# Mutations in a minibinder against a periplasmic heavy metal sensor

Target, a periplasmic heavy metal sensor from a Bacteroidota bacterium: MKLITYAALFLTMVFAQHPHHHRLRERIQSMRIAYLSEEMGLMPEEAQVFWPLYNAREAELQKARQNVRERLAALRERKSVMSAEAYADSVSQLYLGLWQREAEVRRSYHERFKKALPPEKLARFYLAELRLLRRALGEGDLRE

Starting binder: NEFLKGFSPEDQEIIRKALRLARRFRKDRDRPFTDEEILAAVILAFEIFGDDVDALDEALAED

Predicted structure:
């Protein structure tokens, strides 16, 4: 009994300290930044101001998404003591709240981006983000 | 795939899981992923699942 308990605690600590997730995420983010910079045609002085703001926006979006993932996990633990209607409504409200928060974050940072970039480069940024999303879904040709 | 060669075997496994999930949404499942499509698929997987590889594995098992 004690040995199994200690092994479970140790494995939990080991998994909580998985550096590979952070390393892979950092590399993917660097590749995303390189792609976006090419599409936008950023000058060095624009990049110095823009990328810190972009990274701050991404951090806020990920925080909002993580909060909802945690709330969904807690809600799933309570599913067996909820009506199907109450559970479905709670899930719906969590996603609606997430989308509202993401929109608030995006609008807030849009105002900051406008101070760092000419309007046409900011538009290229949003279009490049959309193109990358469409590539993930395999929809590149359908939106002409 | 050349894109994957630059990653550790452990990271390649995560990338392949993201690609398996993304393949479900493609009309032509046999067409190879381009490097841009691989990057996009991994970004989307991180946005949806965060660092939770178990959730990614569960999503793959639902097929």
């Amino acid at each position: 009994m004690k040995l199994i308990t200690y092994a479970a605690l140790f494995l939990t600590m080991v998994f909580a300290q998985h550096p590979h997730h952070h390393r892979l995420r950092e590399r993917i983010q660097s590749m995303r930044i390189a792609y976006l910079s090419e599409e936008m045609g950023l000058m060095p002085e624009e990049a110095q101001v823009f990328w810190p703001l972009y990274n701050a926006r991404e951090a806020e979006l990920q925080k909002a998404r993580q909060n909802v993932r945690e709330r969904l996990a807690a809600l799933r633990e309570r599913k067996s003591v909820m009506s199907a209607e109450a559970y479905a409504d709670s899930v719906s409200q969590l996603y609606l709240g997430l989308w509202q928060r993401e929109a608030e974050v995006r609008r807030s940072y849009h105002e900051r981006f406008k101070k760092a970039l000419p309007p046409e480069k900011l538009a290229r940024f949003y279009l490049a983000e959309l193109r990358l999303l469409r590539r993930a879904l395999g929809e590149g040709d359908l939106r002409e | 795939n050349e894109f994957l060669k630059g990653f550790s075997p452990e990271d390649q496994e995560i990338i392949r899981k993201a690609l398996r999930l993304a393949r479900r949404f493609r009309k032509d499942r046999d067409r190879p992923f381009t490097d841009e499509e691989i990057l996009a698929a991994v970004i989307l997987a991180f946005e949806i699942f965060g660092d939770d590889v178990d959730a990614l594995d569960e999503a793959l098992a639902e097929d």

All structures and effects on binding described here were computed predictions, not measurements.

Variant 1. E10→M + L39→P + A41→G + G50→A scored far below the starting binder, which remained the parent. Binder L39, in helix 2, had rested against target I28 and M31, whereas the other three residues made little or no contact. The variant could not be placed reliably on the target. Proline and glycine probably weakened helix 2, besides removing the leucine's nonpolar contacts.

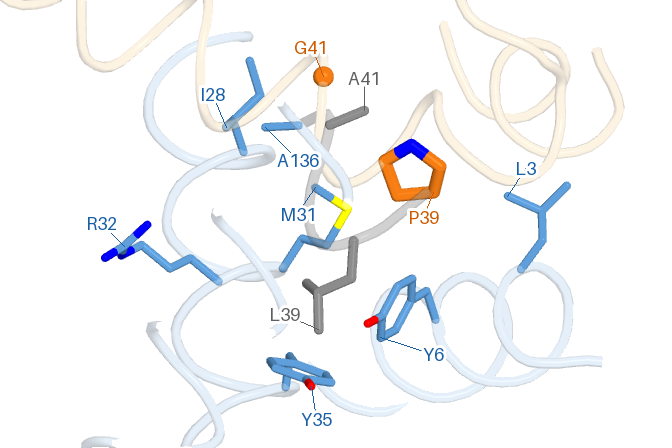
L39→P and A41→G with target I28, M31 and A136; old side chains are gray, new ones orange and target residues blue. Here and below, any dashes link polar atoms that lie close in one sampled model; the discussion ignores those that don't recur across predictions.

Variant 2. For I14→N + I15→V + A40→F + F49→W, the predicted effect was strongly negative, and no dependable complex emerged. Binder I14 and I15, in helix 1, had covered target L24, while A40 in helix 2 lay against target L132, R135 and A136. Phenylalanine may have been too bulky there, and the helix 1 mutations offered less nonpolar surface.

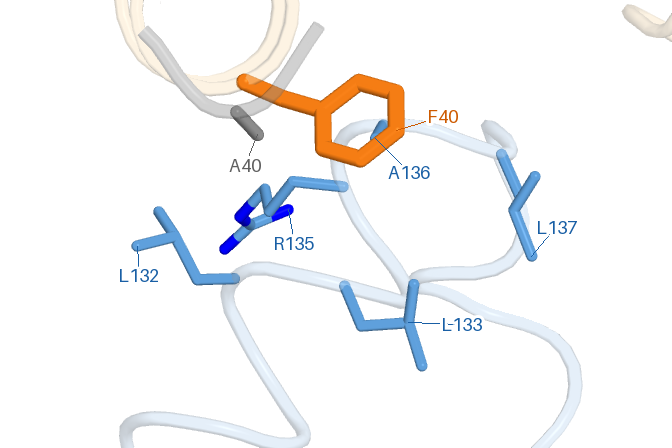
A40→F, superimposed on the parent's pose, with target L132, R135 and A136.

Variant 3. E36→L + A40→G came out ahead in the prediction and became the parent. In helix 2, binder E36 had formed a hydrogen bond to target Y35 and a salt bridge with target R135. Leucine instead lay against target Y35 and L132, while G40 only grazed the target. Binder L39 gained target L132, binder L44 gained target L137, and binder E47 switched its salt bridge from target R32 to R65; binder D11 lost its bridge to target R23. The added nonpolar contact plausibly outweighed the polar losses, although neither mutation was tested alone.

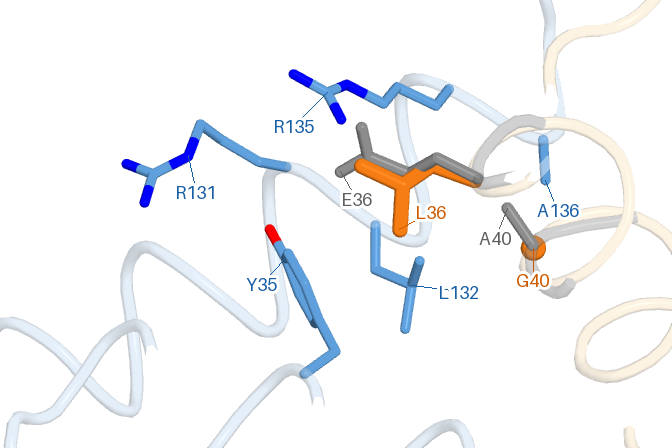
E36→L and A40→G with target Y35, L132, R135 and A136.

Variant 4. With L39→G + V53→R, computed binding went down sharply, leaving the binder's position uncertain. Binder L39 had spanned target I28, M31 and L132, and V53 in helix 3 had touched target H21. Glycine presumably left the hydrophobic patch unfilled, though the arginine may also have contributed.

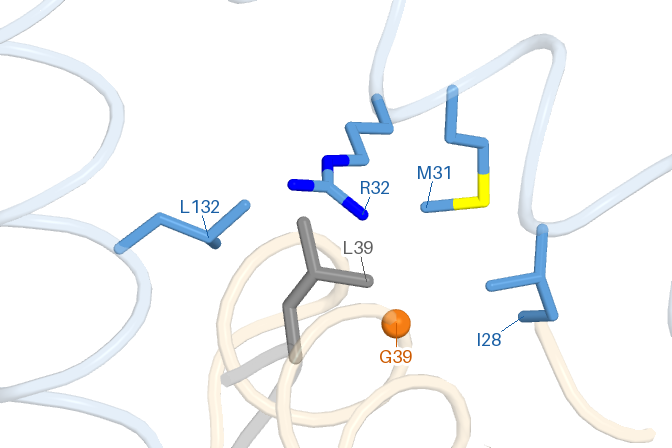
L39→G with target I28, M31 and L132.

Variant 5. F7→M + L36→Y was computed to be unfavorable. The binder's loop residue F7 had contacted target L24, R27 and M31, of which methionine kept only L24. Binder Y36 retained target Y35 but not L132, and a backbone hydrogen bond to target R27 passed from binder G6 to K5. Both new side chains reached less of the target, which probably explained the decline.

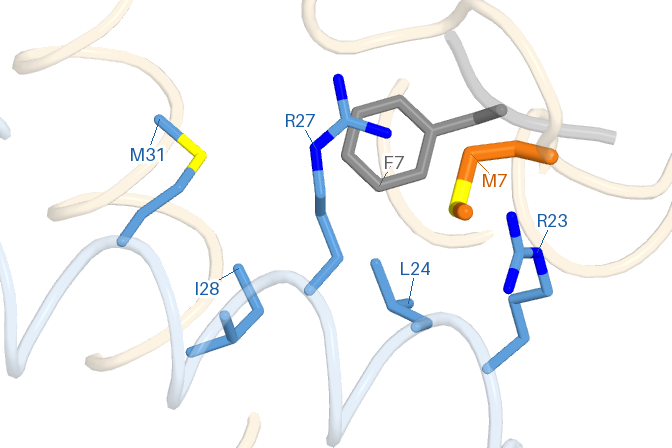
F7→M with target L24, R27 and M31.

Variant 6. E10→T + L39→E fell far behind the parent in the prediction and gave no well-defined complex. Binder E10, in helix 1, had no stable contact with the target. The likelier cause was therefore position 39, where a carboxylate would be costly to bury against target I28, M31 and L132.

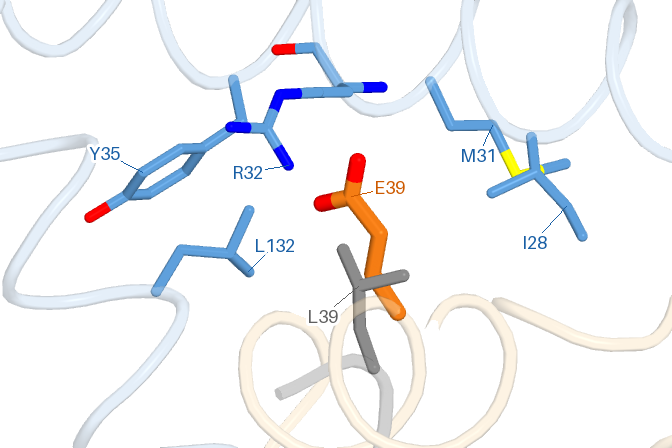
L39→E with target I28, M31 and L132.

Variant 7. F3→I + F46→L scored below the parent. In the binder's N-terminal loop, I3 preserved the contact with target M31. In helix 2, L46 kept target R25 but lost target L24, while binder E47 regained its salt bridge with target R32. The smaller side chains may have fitted less closely, but the contacts did not establish which mattered.

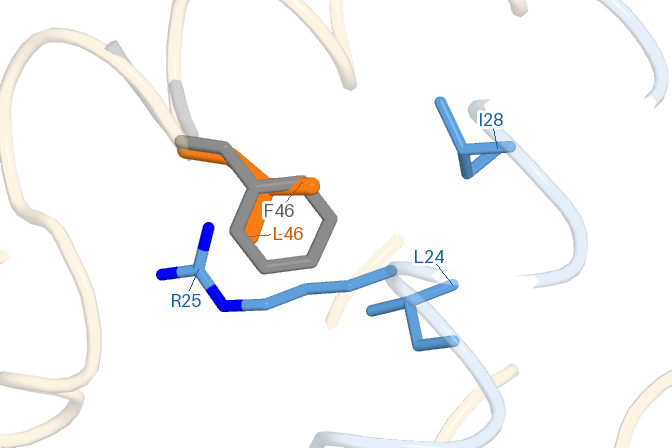
F46→L with target L24, R25 and I28.

Variant 8. R26→Q + L36→F + L39→T + I43→S had a large negative predicted effect, and the binding mode was unresolved. Binder L36, L39 and I43 had formed a nonpolar stripe along helix 2, facing target I28, M31, R32, Y35 and L132; binder R26 only skimmed target G138. Putting small hydroxyl-bearing side chains into that stripe probably disrupted it.

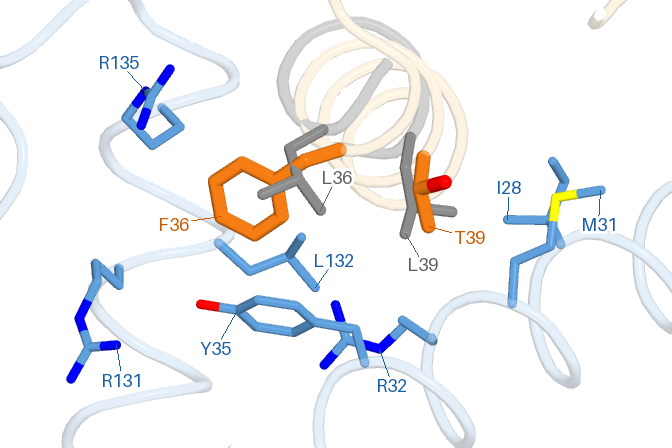
L36→F and L39→T with target I28, M31, Y35 and L132.

Variant 9. After D11→Y + L39→E + V42→P + I43→V, computed binding dropped steeply, with no trustworthy placement of the binder. Binder L39, V42 and I43 had all converged on target I28, and binder D11 had touched target L24. A buried charge, a proline within helix 2 and a shorter side chain could each have damaged the cluster around target I28.

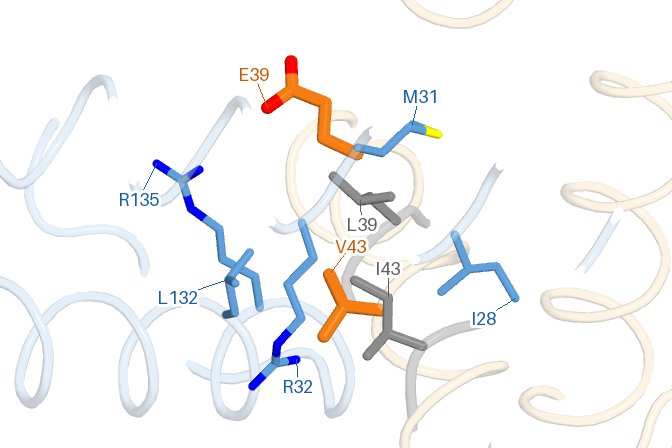
I43→V and L39→E with target I28, M31, R32 and L132.

Variant 10. R26→P + F46→H was computed to be highly unfavorable. Binder F46 had lain against target L24 and R25, while loop residue R26 was at the margin of the interface. Proline may have distorted the loop, or histidine may have suited the site poorly; without a reliable complex, these possibilities could not be separated.

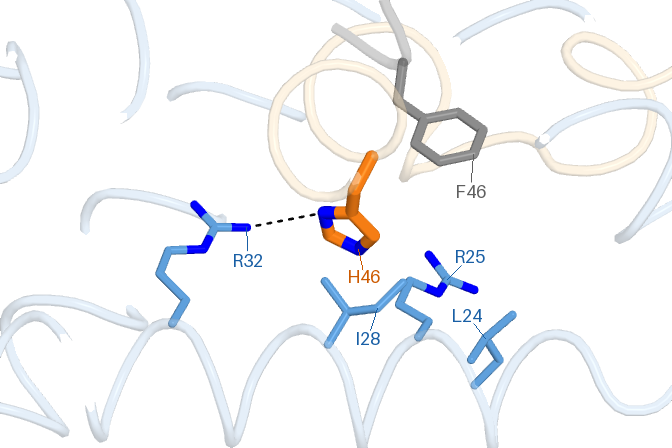
F46→H with target L24, R25 and I28.

Variant 11. R31→N + L44→M + I48→Y scored far below the parent and yielded no settled orientation. Of these binder residues, only L44 in helix 2 had made a substantial contact, with target L137; binder I48 merely brushed target R69. Such sparse contacts did not readily explain a loss this large.

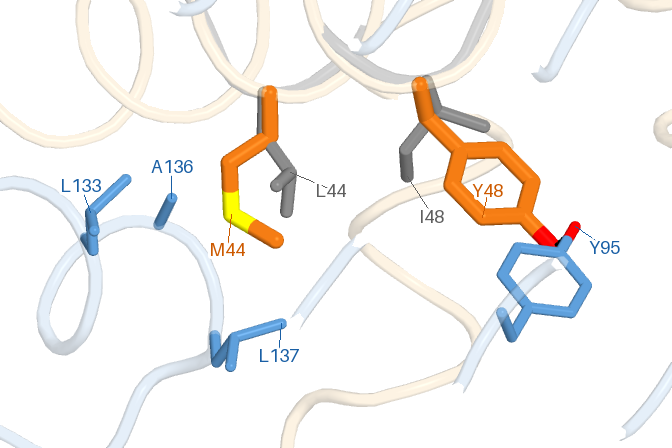
L44→M and I48→Y with target Y95, L133, A136 and L137.

Variant 12. The predicted effect of D11→T + K27→R + I43→V was strongly negative, and the complex was poorly defined. Binder D11 had met target L24, and loop residue K27 had no persistent partner. Binder I43 had fitted among target I28, R32 and L132, so even the small truncation to valine may have mattered, although it was not isolated.

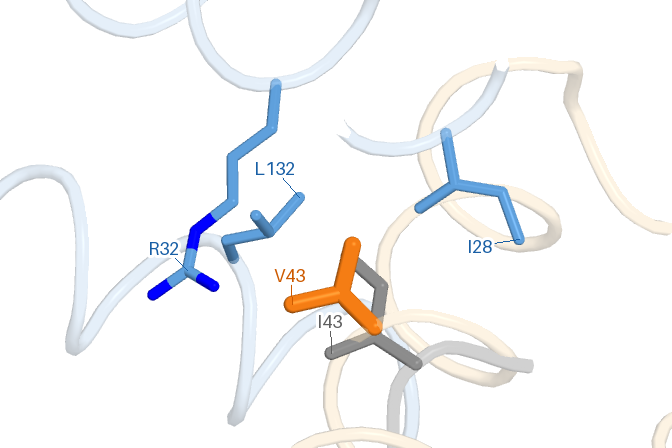
I43→V with target I28, R32 and L132.

Variant 13. E10→R + E37→V + E47→P + D51→E came out far behind in the prediction, without a credible bound structure. Binder E37 had lain beside target R135, while binder E47 and D51 formed salt bridges with target R65 and R25, respectively. Removing negative charge opposite this arginine-rich surface was a plausible cost, as was placing proline in helix 2.

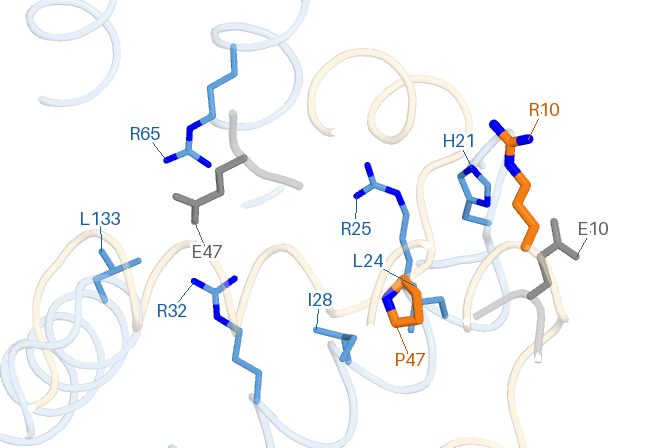
E47→P and E10→R, superimposed on the parent's pose, with target H21, L24, R32 and R65.

Variant 14. With I14→R + I48→E + G50→Y, computed binding went down greatly, and no reliable interface remained. Binder I14 had contacted target H21 and L24, and loop residue G50 had made a backbone hydrogen bond to target R25. Charged replacements for two isoleucines may have disturbed nonpolar packing, and tyrosine may have disfavored a loop shape open to glycine.

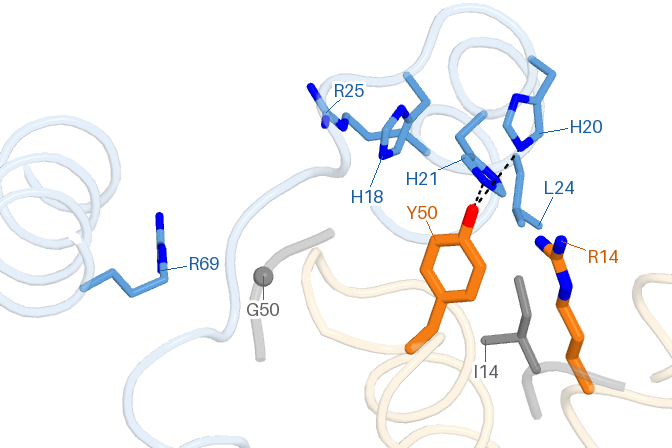
I14→R and G50→Y with target H21, L24, R25 and R69.

Variant 15. L39→Y + E47→R was computed to be unfavorable. Binder Y39 still reached target I28 and M31 but not L132, and binder F3 and F7 both lost target M31. Binder R47 kept the backbone hydrogen bond to target R69, but exchanged a salt bridge for like-charge proximity to target R65 and R106. Repulsion and crowding by the larger ring were both plausible causes.

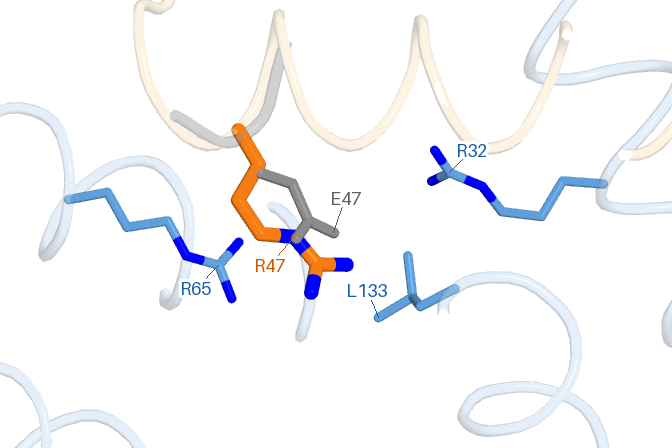
E47→R with target R32, R65 and L133.

Variant 16. K27→P + R31→K + E37→D scored about level with the parent and was not retained. Binder D37 formed a salt bridge with target R135, which also gained a hydrogen bond from binder T34. The mutated loop residues made little or no contact. Binder R26 settled against target G138, but binder L44 lost target L137, so gains and losses may have cancelled.

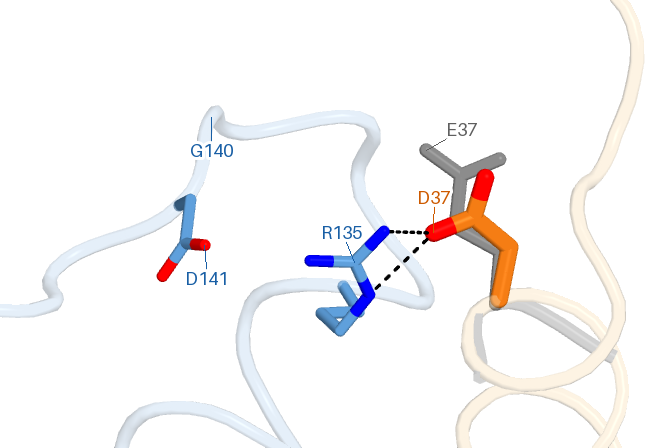
E37→D with target R135, G140 and D141.

Variant 17. For E37→S + F46→Q + D63→Q, the predicted effect was positive, and this variant became the parent. Binder S37 stayed against target R135, binder Q46 kept target R25 but not L24, and the terminal Q63 had no steady partner. Binder R26 gained a hydrogen bond to the backbone of target R135 and contact with target G138, while binder I14 lost target H21. Serine may have made room for R26, but the mutated residues' own contacts did not explain the gain.

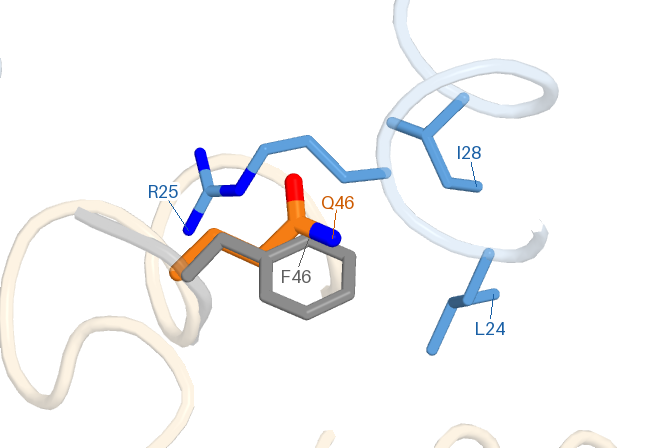
F46→Q with target L24, R25 and I28.

Variant 18. E10→Y + L39→D scored far below the new parent and could not be positioned with confidence. As in variant 6, a mutation at the non-contacting binder E10 accompanied an acidic replacement of L39. The short, charged aspartate was probably a poor match for target I28, M31 and L132.

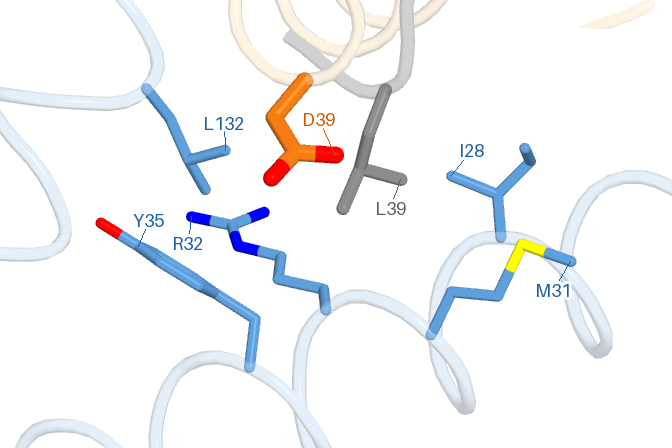
L39→D, superimposed on the parent's pose, with target I28, M31 and L132.

Variant 19. With F25→M + K27→P + R31→K + D35→N, computed binding went up, and the mutations were kept. In helix 1, binder M25 rested on target L137, which phenylalanine had only grazed. Loop residue K31 contacted target G138 and hydrogen-bonded to its backbone, and binder L36 gained target R131; binder P27 and N35 made little or no contact. Closer engagement around the end of this target helix probably helped. K27→P and R31→K had brought no net gain in variant 16, so any benefit from them appeared to depend on context.

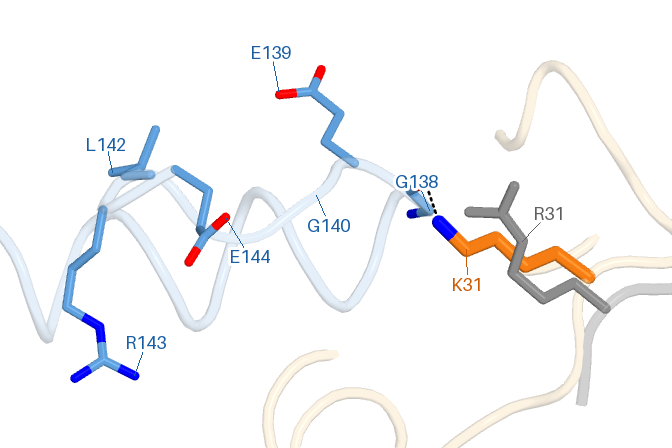
R31→K with target G138, E139, R143 and E144.

Variant 19 was the best design overall, scoring far above the starting binder with a confidently predicted interface. It carried E36→L + A40→G from variant 3, E37→S + F46→Q + D63→Q from variant 17, and its own F25→M + K27→P + R31→K + D35→N.

Final binder: NEFLKGFSPEDQEIIRKALRLARRMRPDRDKPFTNLSILGAVILAQEIFGDDVDALDEALAEQ

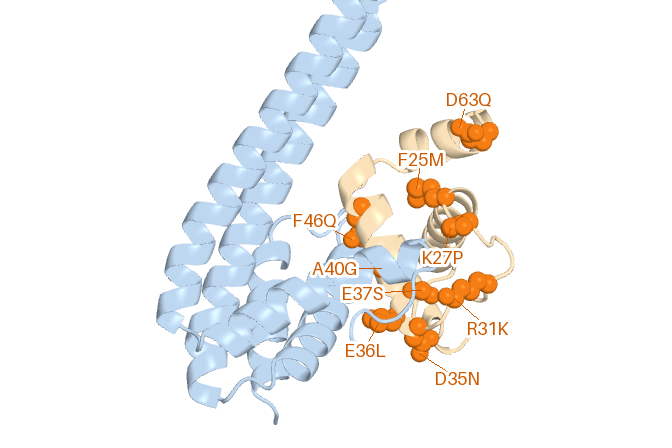
The final complex, with the target pale blue, the binder pale orange and side chains that differ from the start as orange spheres.

The predictions favored a binder with an aliphatic face on helix 2. Binder L39 lay against target I28, M31 and L132, supported by binder V42 and I43 around target I28, binder L36 against target Y35 and L132, and binder L44 against target L133. Every variant that replaced L39 or I43 scored lower, although each carried other mutations. Alongside this face, the favored designs kept aromatic binder F3 and F7 over target M31, and branched binder I14 and I15 over target L24.

At the edges, the predictions favored acidic side chains at binder positions 47 and 51, opposite target R65 and R25. They also favored basic ones at binder positions 26 and 31, reaching the backbone of target R135, A136 and G138, with nonpolar binder M25 on target L137. Binder positions 37 and 40 accommodated small residues, and position 46 accepted glutamine. The changes to avoid, as inferred from combined mutations, were proline within helix 2, charged, polar or shortened side chains at binder positions 39 and 43, bulk at position 40, and positive charge at position 47.